A lone tyrosine marked one end of the binding site on Prp, a bacterial ribosomal processing cysteine protease. From there the site ran along a helical surface bordered by strands. All structures and binding outcomes described here were predicted by computation, and experiments might show otherwise.

Target sequence: MINVTIYKDSSDQFVGFEFDGHAEADEYGRDIVCAAASVLSINTINSIEEFTDDAFECNSDEESGYLMFRLTEELSNESKILMKSLVRGVKDIQKDNEKYIKIVFKEV

Starting minibinder, 73 residues: RRRARLQGLRRFAQAEKEKAEEAAARAQRAVEENAGDDGARREFERISSELEGVAAALQSAIDVIDEMLRELQ

A model of the two together, with the target as the first chain:
Amino acid sequence: MINVTIYKDSSDQFVGFEFDGHAEADEYGRDIVCAAASVLSINTINSIEEFTDDAFECNSDEESGYLMFRLTEELSNESKILMKSLVRGVKDIQKDNEKYIKIVFKEV
Amino acid sequence: RRRARLQGLRRFAQAEKEKAEEAAARAQRAVEENAGDDGARREFERISSELEGVAAALQSAIDVIDEMLRELQ
């Protein structure tokens, strides 16, 4: 089971995420879903890094499959859109893969 | 530091890519092992192709990280 936590603020603006892809058993469906969610997550982080000056924290652990990203100051309009796009993409992946990926929304 | 963060993200992406590549190789082996079962062969071929596709996408993300790391030198 891949666990995705989406962080939102009191205005329902998405401000971060936590990805925990640790797996006990190998299943091809899980491997595909994990890689797809990783692509979306990394592309979003790369885009925010490359195209904005927004402040953020990002921590990763390749051995456990852990990735955390959080915007720490006011978001630019570009980052707001990128975060909406990420959440849309992760929900789309979950739609046909519910046994492999769980999404939780958490207010921070 | 920005360099250390990018290097960590790169390691994460590389590890995810390698997992997908290894799974693709296992699926391709299963294609060969099921030569007499057209349904199983097609399913494992589809699985292998999907895993190769996501691995290629991870490589593209790694290339972006590498570009940013080069710009920090």

The binder laid two helices across the site, both touching that tyrosine, Tyr28. Each candidate was made from and compared with the baseline, the best design so far.

The predicted grip of Ile47Leu/Leu51Met on the target loosened. Both second-helix positions kept their partners, target Tyr28 for residue 47 and target Asp31 and Ile32 for residue 51. Contacts disappeared elsewhere, including binder Ala27's backbone hydrogen bond to Tyr28, suggesting that the reshaped side chains disturbed the fit.

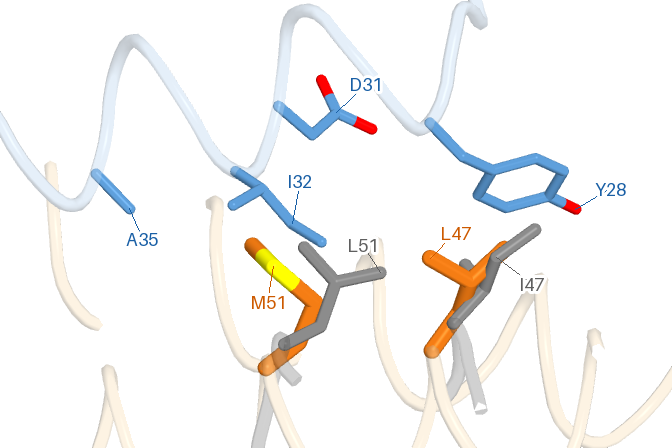
Ile47Leu/Leu51Met is shown near target Tyr28, Asp31 and Ile32, with old side chains gray, new ones orange and target residues blue. Here and below, any dashes link polar atoms that lie close in one sampled model; a bond that most other predictions lack is treated as absent in the text.

Leu9Glu/Arg11Ser was modelled as a worse binder than the baseline. On the first helix, Leu9 had rested against target Ile42, Ile45 and Leu67; glutamate abandoned that hydrophobic patch and put a negative charge near target Glu49. Ser11 replaced a salt bridge to target Glu62 with a hydrogen bond. Either mutation could have been costly.

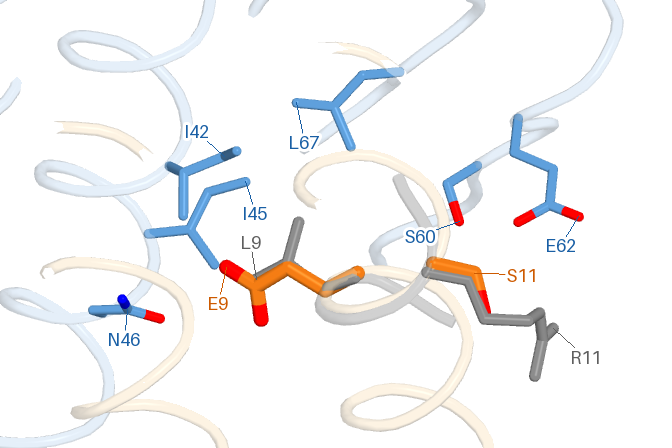
Leu9Glu/Arg11Ser appears with target Ile42, Ile45, Glu62 and Leu67.

For Ala20Tyr, the prediction was weaker binding. The first-helix alanine had only grazed target Ala35, whereas tyrosine contacted target Asp31, Cys34 and Ala35 and hydrogen-bonded to the backbone of the latter two. However, binder Leu58 and Ala61 lost packing, so the bulky ring may have displaced the second helix.

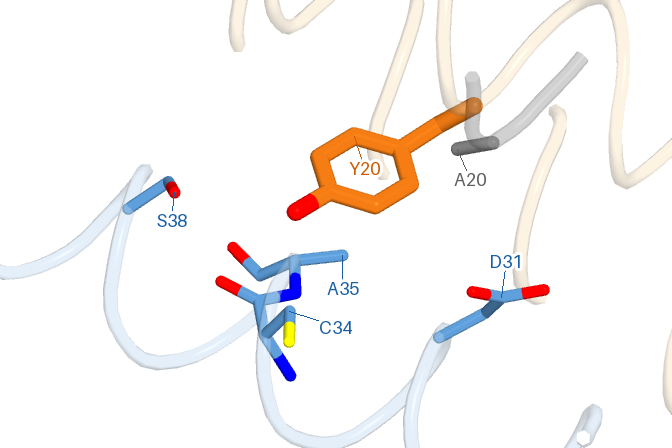
Ala20Tyr is drawn beside target Asp31, Cys34 and Ala35.

With Arg26His/Phe44Tyr, the computed grip neither tightened nor loosened. Histidine gave up a salt bridge to target Asp31 but gained a hydrogen bond to target Tyr28, perhaps an even trade. Residue 44 kept an aromatic ring against Tyr28. The starting design remained the baseline.

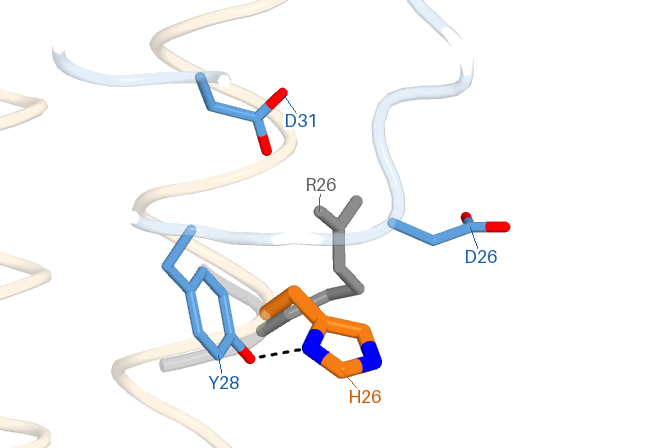
Arg26His is shown with target Asp26, Tyr28 and Asp31.

Ala61Glu was predicted to be a far better binder and became the baseline. The second-helix alanine had touched target Ile42 and made a backbone hydrogen bond to target Asn46. Glutamate retained both, packed against target Asn43 and added hydrogen bonds to both asparagines. A larger, polar side chain apparently suited these amide neighbors.

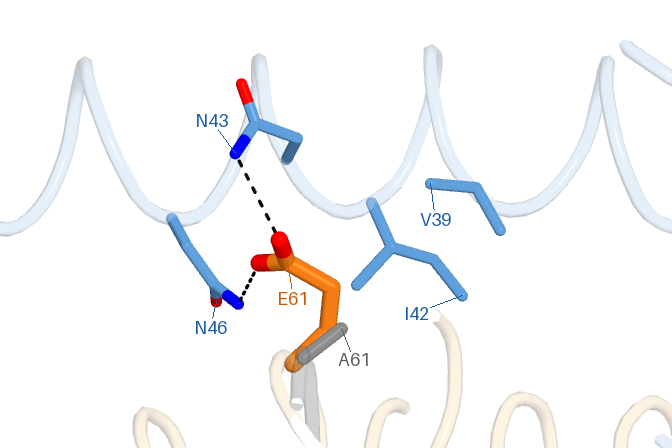
Ala61Glu appears among target Ile42, Asn43 and Asn46.

The forecast for Phe12Arg/Glu61Leu was far weaker binding. On the first helix, Phe12 had nestled among target Phe19, Ile42, Ser60, Gly65, Tyr66 and Leu67. Arginine found hydrogen bonds there but kept only the packing with Gly65 and Leu67. Leu61, meanwhile, could not reproduce glutamate's hydrogen bonds. Both losses plausibly contributed.

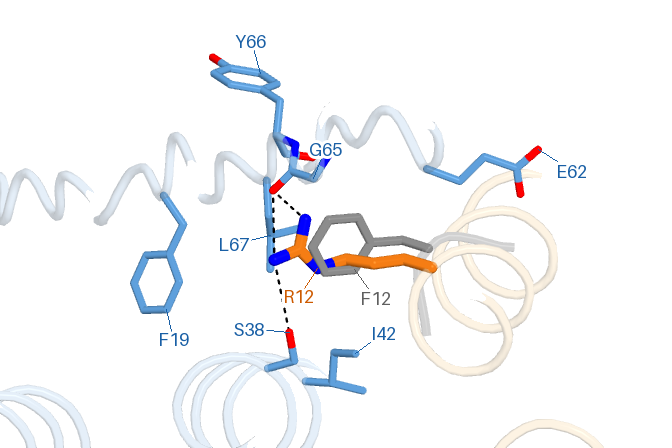
Phe12Arg is shown with target Phe19, Ser38, Gly65, Tyr66 and Leu67.

Lys19Arg/Glu61Asp left the modelled grip about the same and was not retained. Arg19 hydrogen-bonded to the backbone of target Glu62, which lysine had scarcely reached. The shorter Asp61 stayed against target Ile42 and Asn43 but lost the side-chain hydrogen bonds. Either those bonds were dispensable or Arg19 compensated.

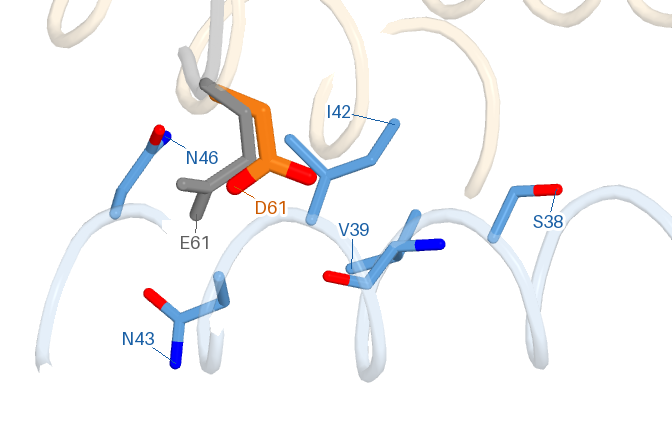
Glu61Asp is drawn near target Ile42, Asn43 and Asn46.

Phe12Gln was a worse binder than the baseline in the prediction. Glutamine hydrogen-bonded to the backbone of target Glu62, but of the ring's packing partners it kept only target Gly65. This single mutation suggested that a polar contact could not replace broad aromatic packing.

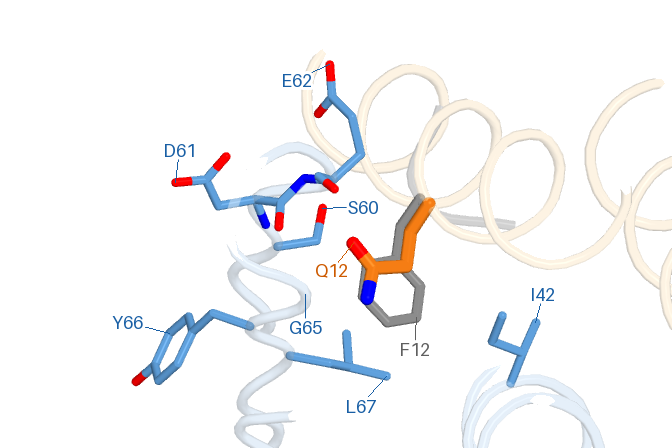
Phe12Gln appears with target Ile42, Glu62, Gly65 and Leu67.

For Arg1Ser/Ala23Ser, predicted binding improved, and both mutations were carried forward. Residue 1 had no stable target contact in either form. On the first helix, Ser23 preserved alanine's packing against target Asp31 and added a hydrogen bond to it. A small hydroxyl beside a carboxylate was the likelier explanation, although neither mutation was tested alone.

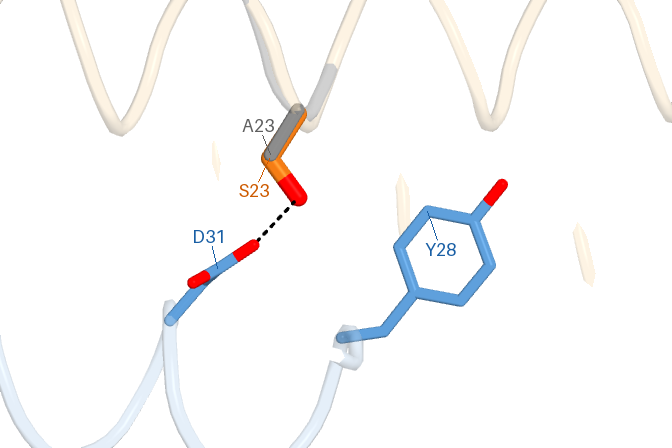
Ala23Ser is shown beside target Tyr28 and Asp31.

The computed grip of Arg5Asn/Leu51Pro loosened greatly. Asn5 still touched target Cys58 but lost arginine's salt bridge to target Glu49 and its contact with target Phe56. Pro51 kept target Ile32 and lost Asp31. Proline, lacking a backbone amide hydrogen, may also have strained the second helix.

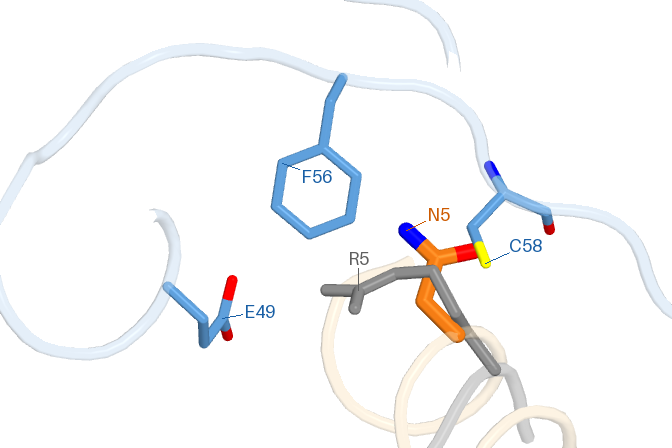
Arg5Asn is drawn with target Glu49, Phe56 and Cys58.

Leu9Phe/Leu51Gly was expected to bind about as well as the baseline, which stood. Phe9 covered the same hydrophobic patch as leucine, while Gly51 lost target Asp31 and only brushed Ile32. New contacts elsewhere, such as binder Lys19's hydrogen bond to target His22, may have offset the missing side chain.

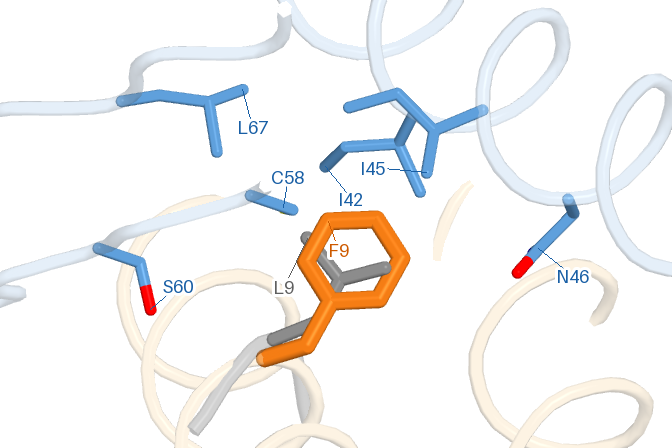
Leu9Phe appears near target Ile42, Ile45 and Leu67.

The prediction for Gly8Tyr/Phe12Asn was much poorer binding. Tyr8 lay against target Ser60 and Glu62 but lacked glycine's backbone hydrogen bond to Ser60. Asn12 hardly reached target Ile42 and lost the ring's other contacts. The vacated pocket was a probable cause, though bulk at position 8 may have added to it.

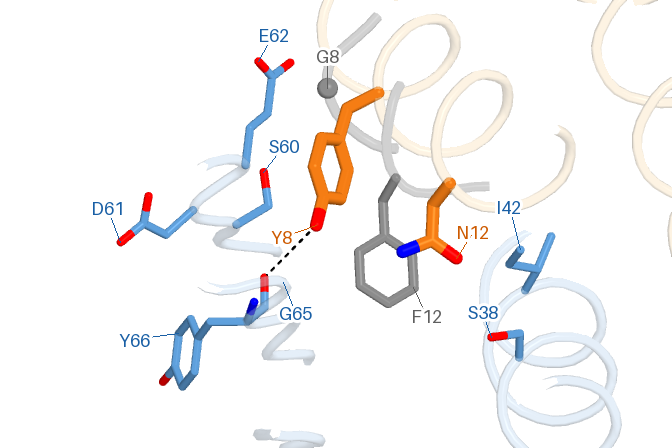
Gly8Tyr/Phe12Asn is shown with target Ile42, Ser60, Glu62 and Gly65.

Ala30Asp/Val54Leu tightened the predicted grip and became the baseline. On the first helix, Asp30 hydrogen-bonded to target Tyr28, where alanine had made no lasting contact. On the second, valine had touched only target Ala35, while the longer leucine also reached Ile32 and Ala36. The polar bond, the wider hydrophobic coverage or both could have been responsible.

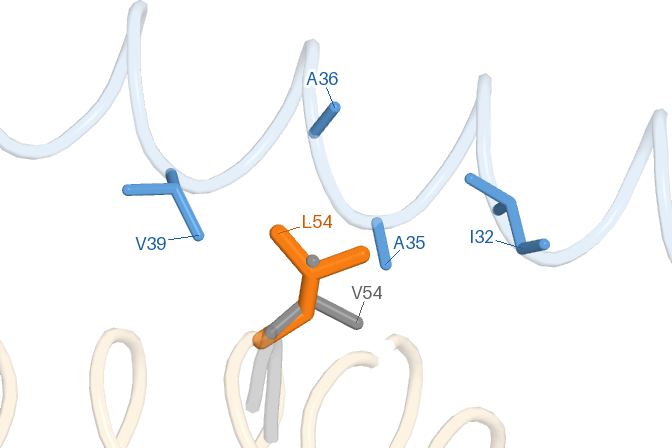
Val54Leu is drawn among target Ile32, Ala35 and Ala36.

Phe12Tyr/Val64Ile was modelled as roughly the baseline's equal in binding. Tyrosine retained all of phenylalanine's partners except target Phe19, consistent with a pocket that favored an aromatic ring. Ile64 leaned on target Asn46 as valine had.

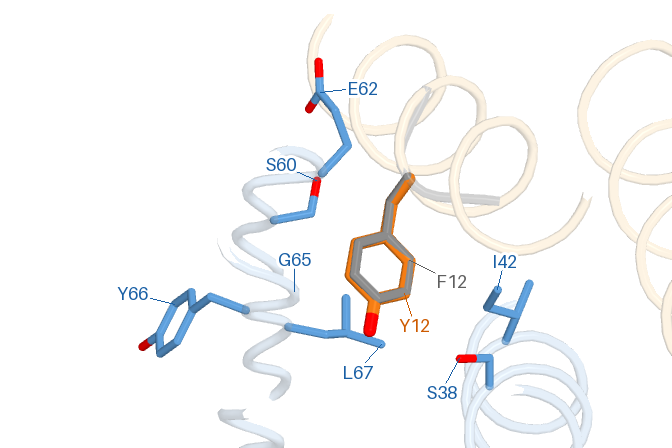
Phe12Tyr appears with target Ile42, Ser60, Gly65, Tyr66 and Leu67.

For Val64Gln, computed binding was about the same. Glutamine preserved valine's contact with target Asn46, although binder Met68 lost touch with target Glu50. This position, late in the second helix, seemed to accept polar and nonpolar side chains alike.

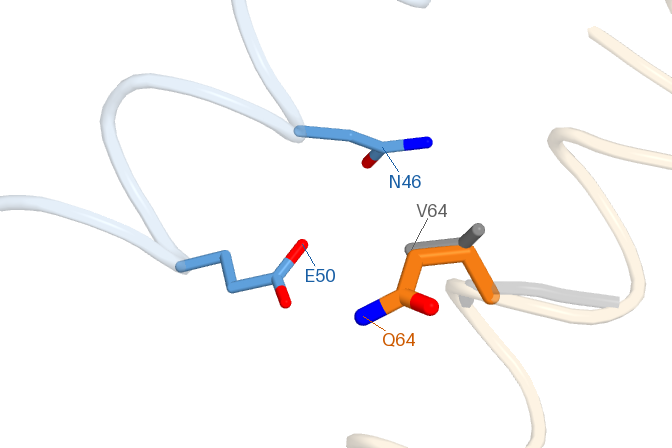
Val64Gln is shown near target Asn46 and Glu50.

Ala15Ser neither tightened nor loosened the predicted grip. Like alanine, the first-helix serine rested against Glu62 in a target loop, and its hydroxyl gained no hydrogen bond to the target.

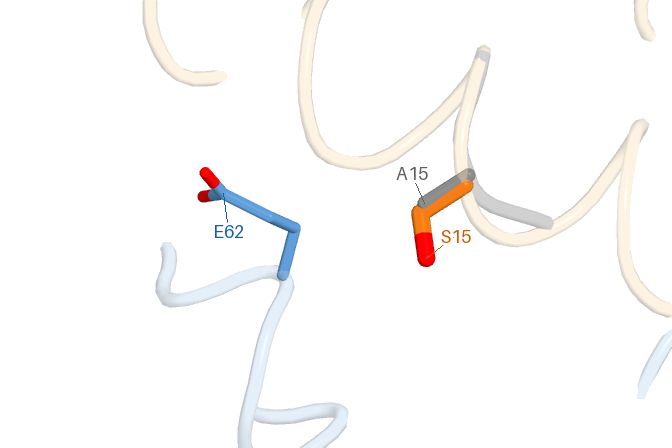
Ala15Ser is drawn beside target Glu62.

Ala15Leu was expected to be about as good a binder as the baseline. Leucine also contacted only target Glu62, which binder Phe12 now touched too. The extra hydrophobic bulk presumably found little to bury beside this charged residue.

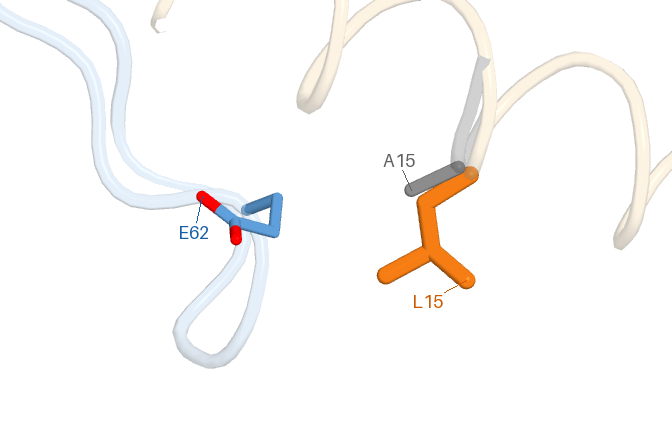
Ala15Leu appears next to target Glu62.

With Glu61Asn, predicted binding was essentially unchanged. Asparagine kept the packing against target Ile42 and the backbone hydrogen bond to target Asn46, but exchanged glutamate's side-chain bonds for one to the backbone of target Val39. Position 61 therefore seemed to need neither a charge nor those particular bonds.

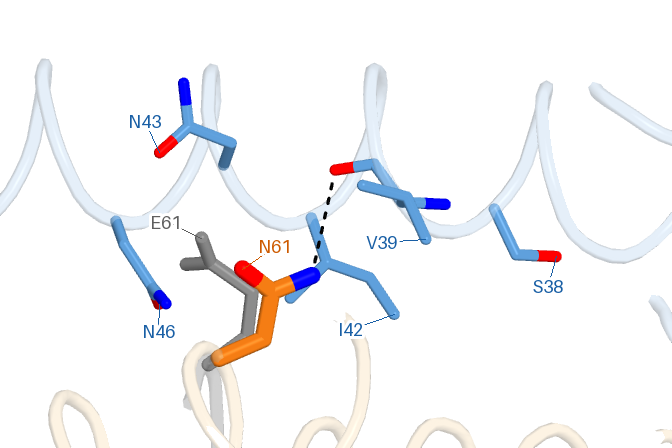
Glu61Asn is shown with target Val39, Ile42, Asn43 and Asn46.

The best design overall carried Arg1Ser/Ala23Ser/Ala30Asp/Val54Leu/Ala61Glu. It was predicted to bind far better than the start, with a confidently modelled interface.

Final sequence: SRRARLQGLRRFAQAEKEKAEESAARAQRDVEENAGDDGARREFERISSELEGLAAALQSEIDVIDEMLRELQ

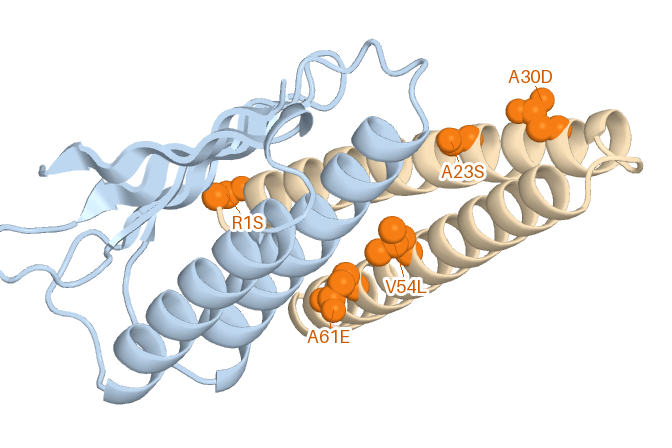
The final complex is shown with the target pale blue, the binder pale orange and the side chains that differ from the start as orange spheres.

Taken together, the predictions favored an aromatic ring at binder position 12, between target Ile42 and the neighboring strands, and a large hydrophobic residue at position 9. Position 61 did best with a polar side chain near target Asn43 and Asn46: glutamate, asparagine or probably aspartate. Evidence from paired mutations supported serine at 23 facing target Asp31, aspartate at 30 facing target Tyr28, and leucine at 54 over target Ile32, Ala35 and Ala36. It also argued for keeping binder Arg5 and Arg11 opposite the target's glutamates, whereas positions 15 and 64 tolerated every substitution tried.

The predictions disfavored nonaromatic polar residues at binder position 12 and a bulky ring at 20. Less certainly, because each came with another mutation, they also disfavored a negative charge at 9 and proline at 51. New hydrogen bonds tended to accompany better predicted binding when the existing packing was largely preserved.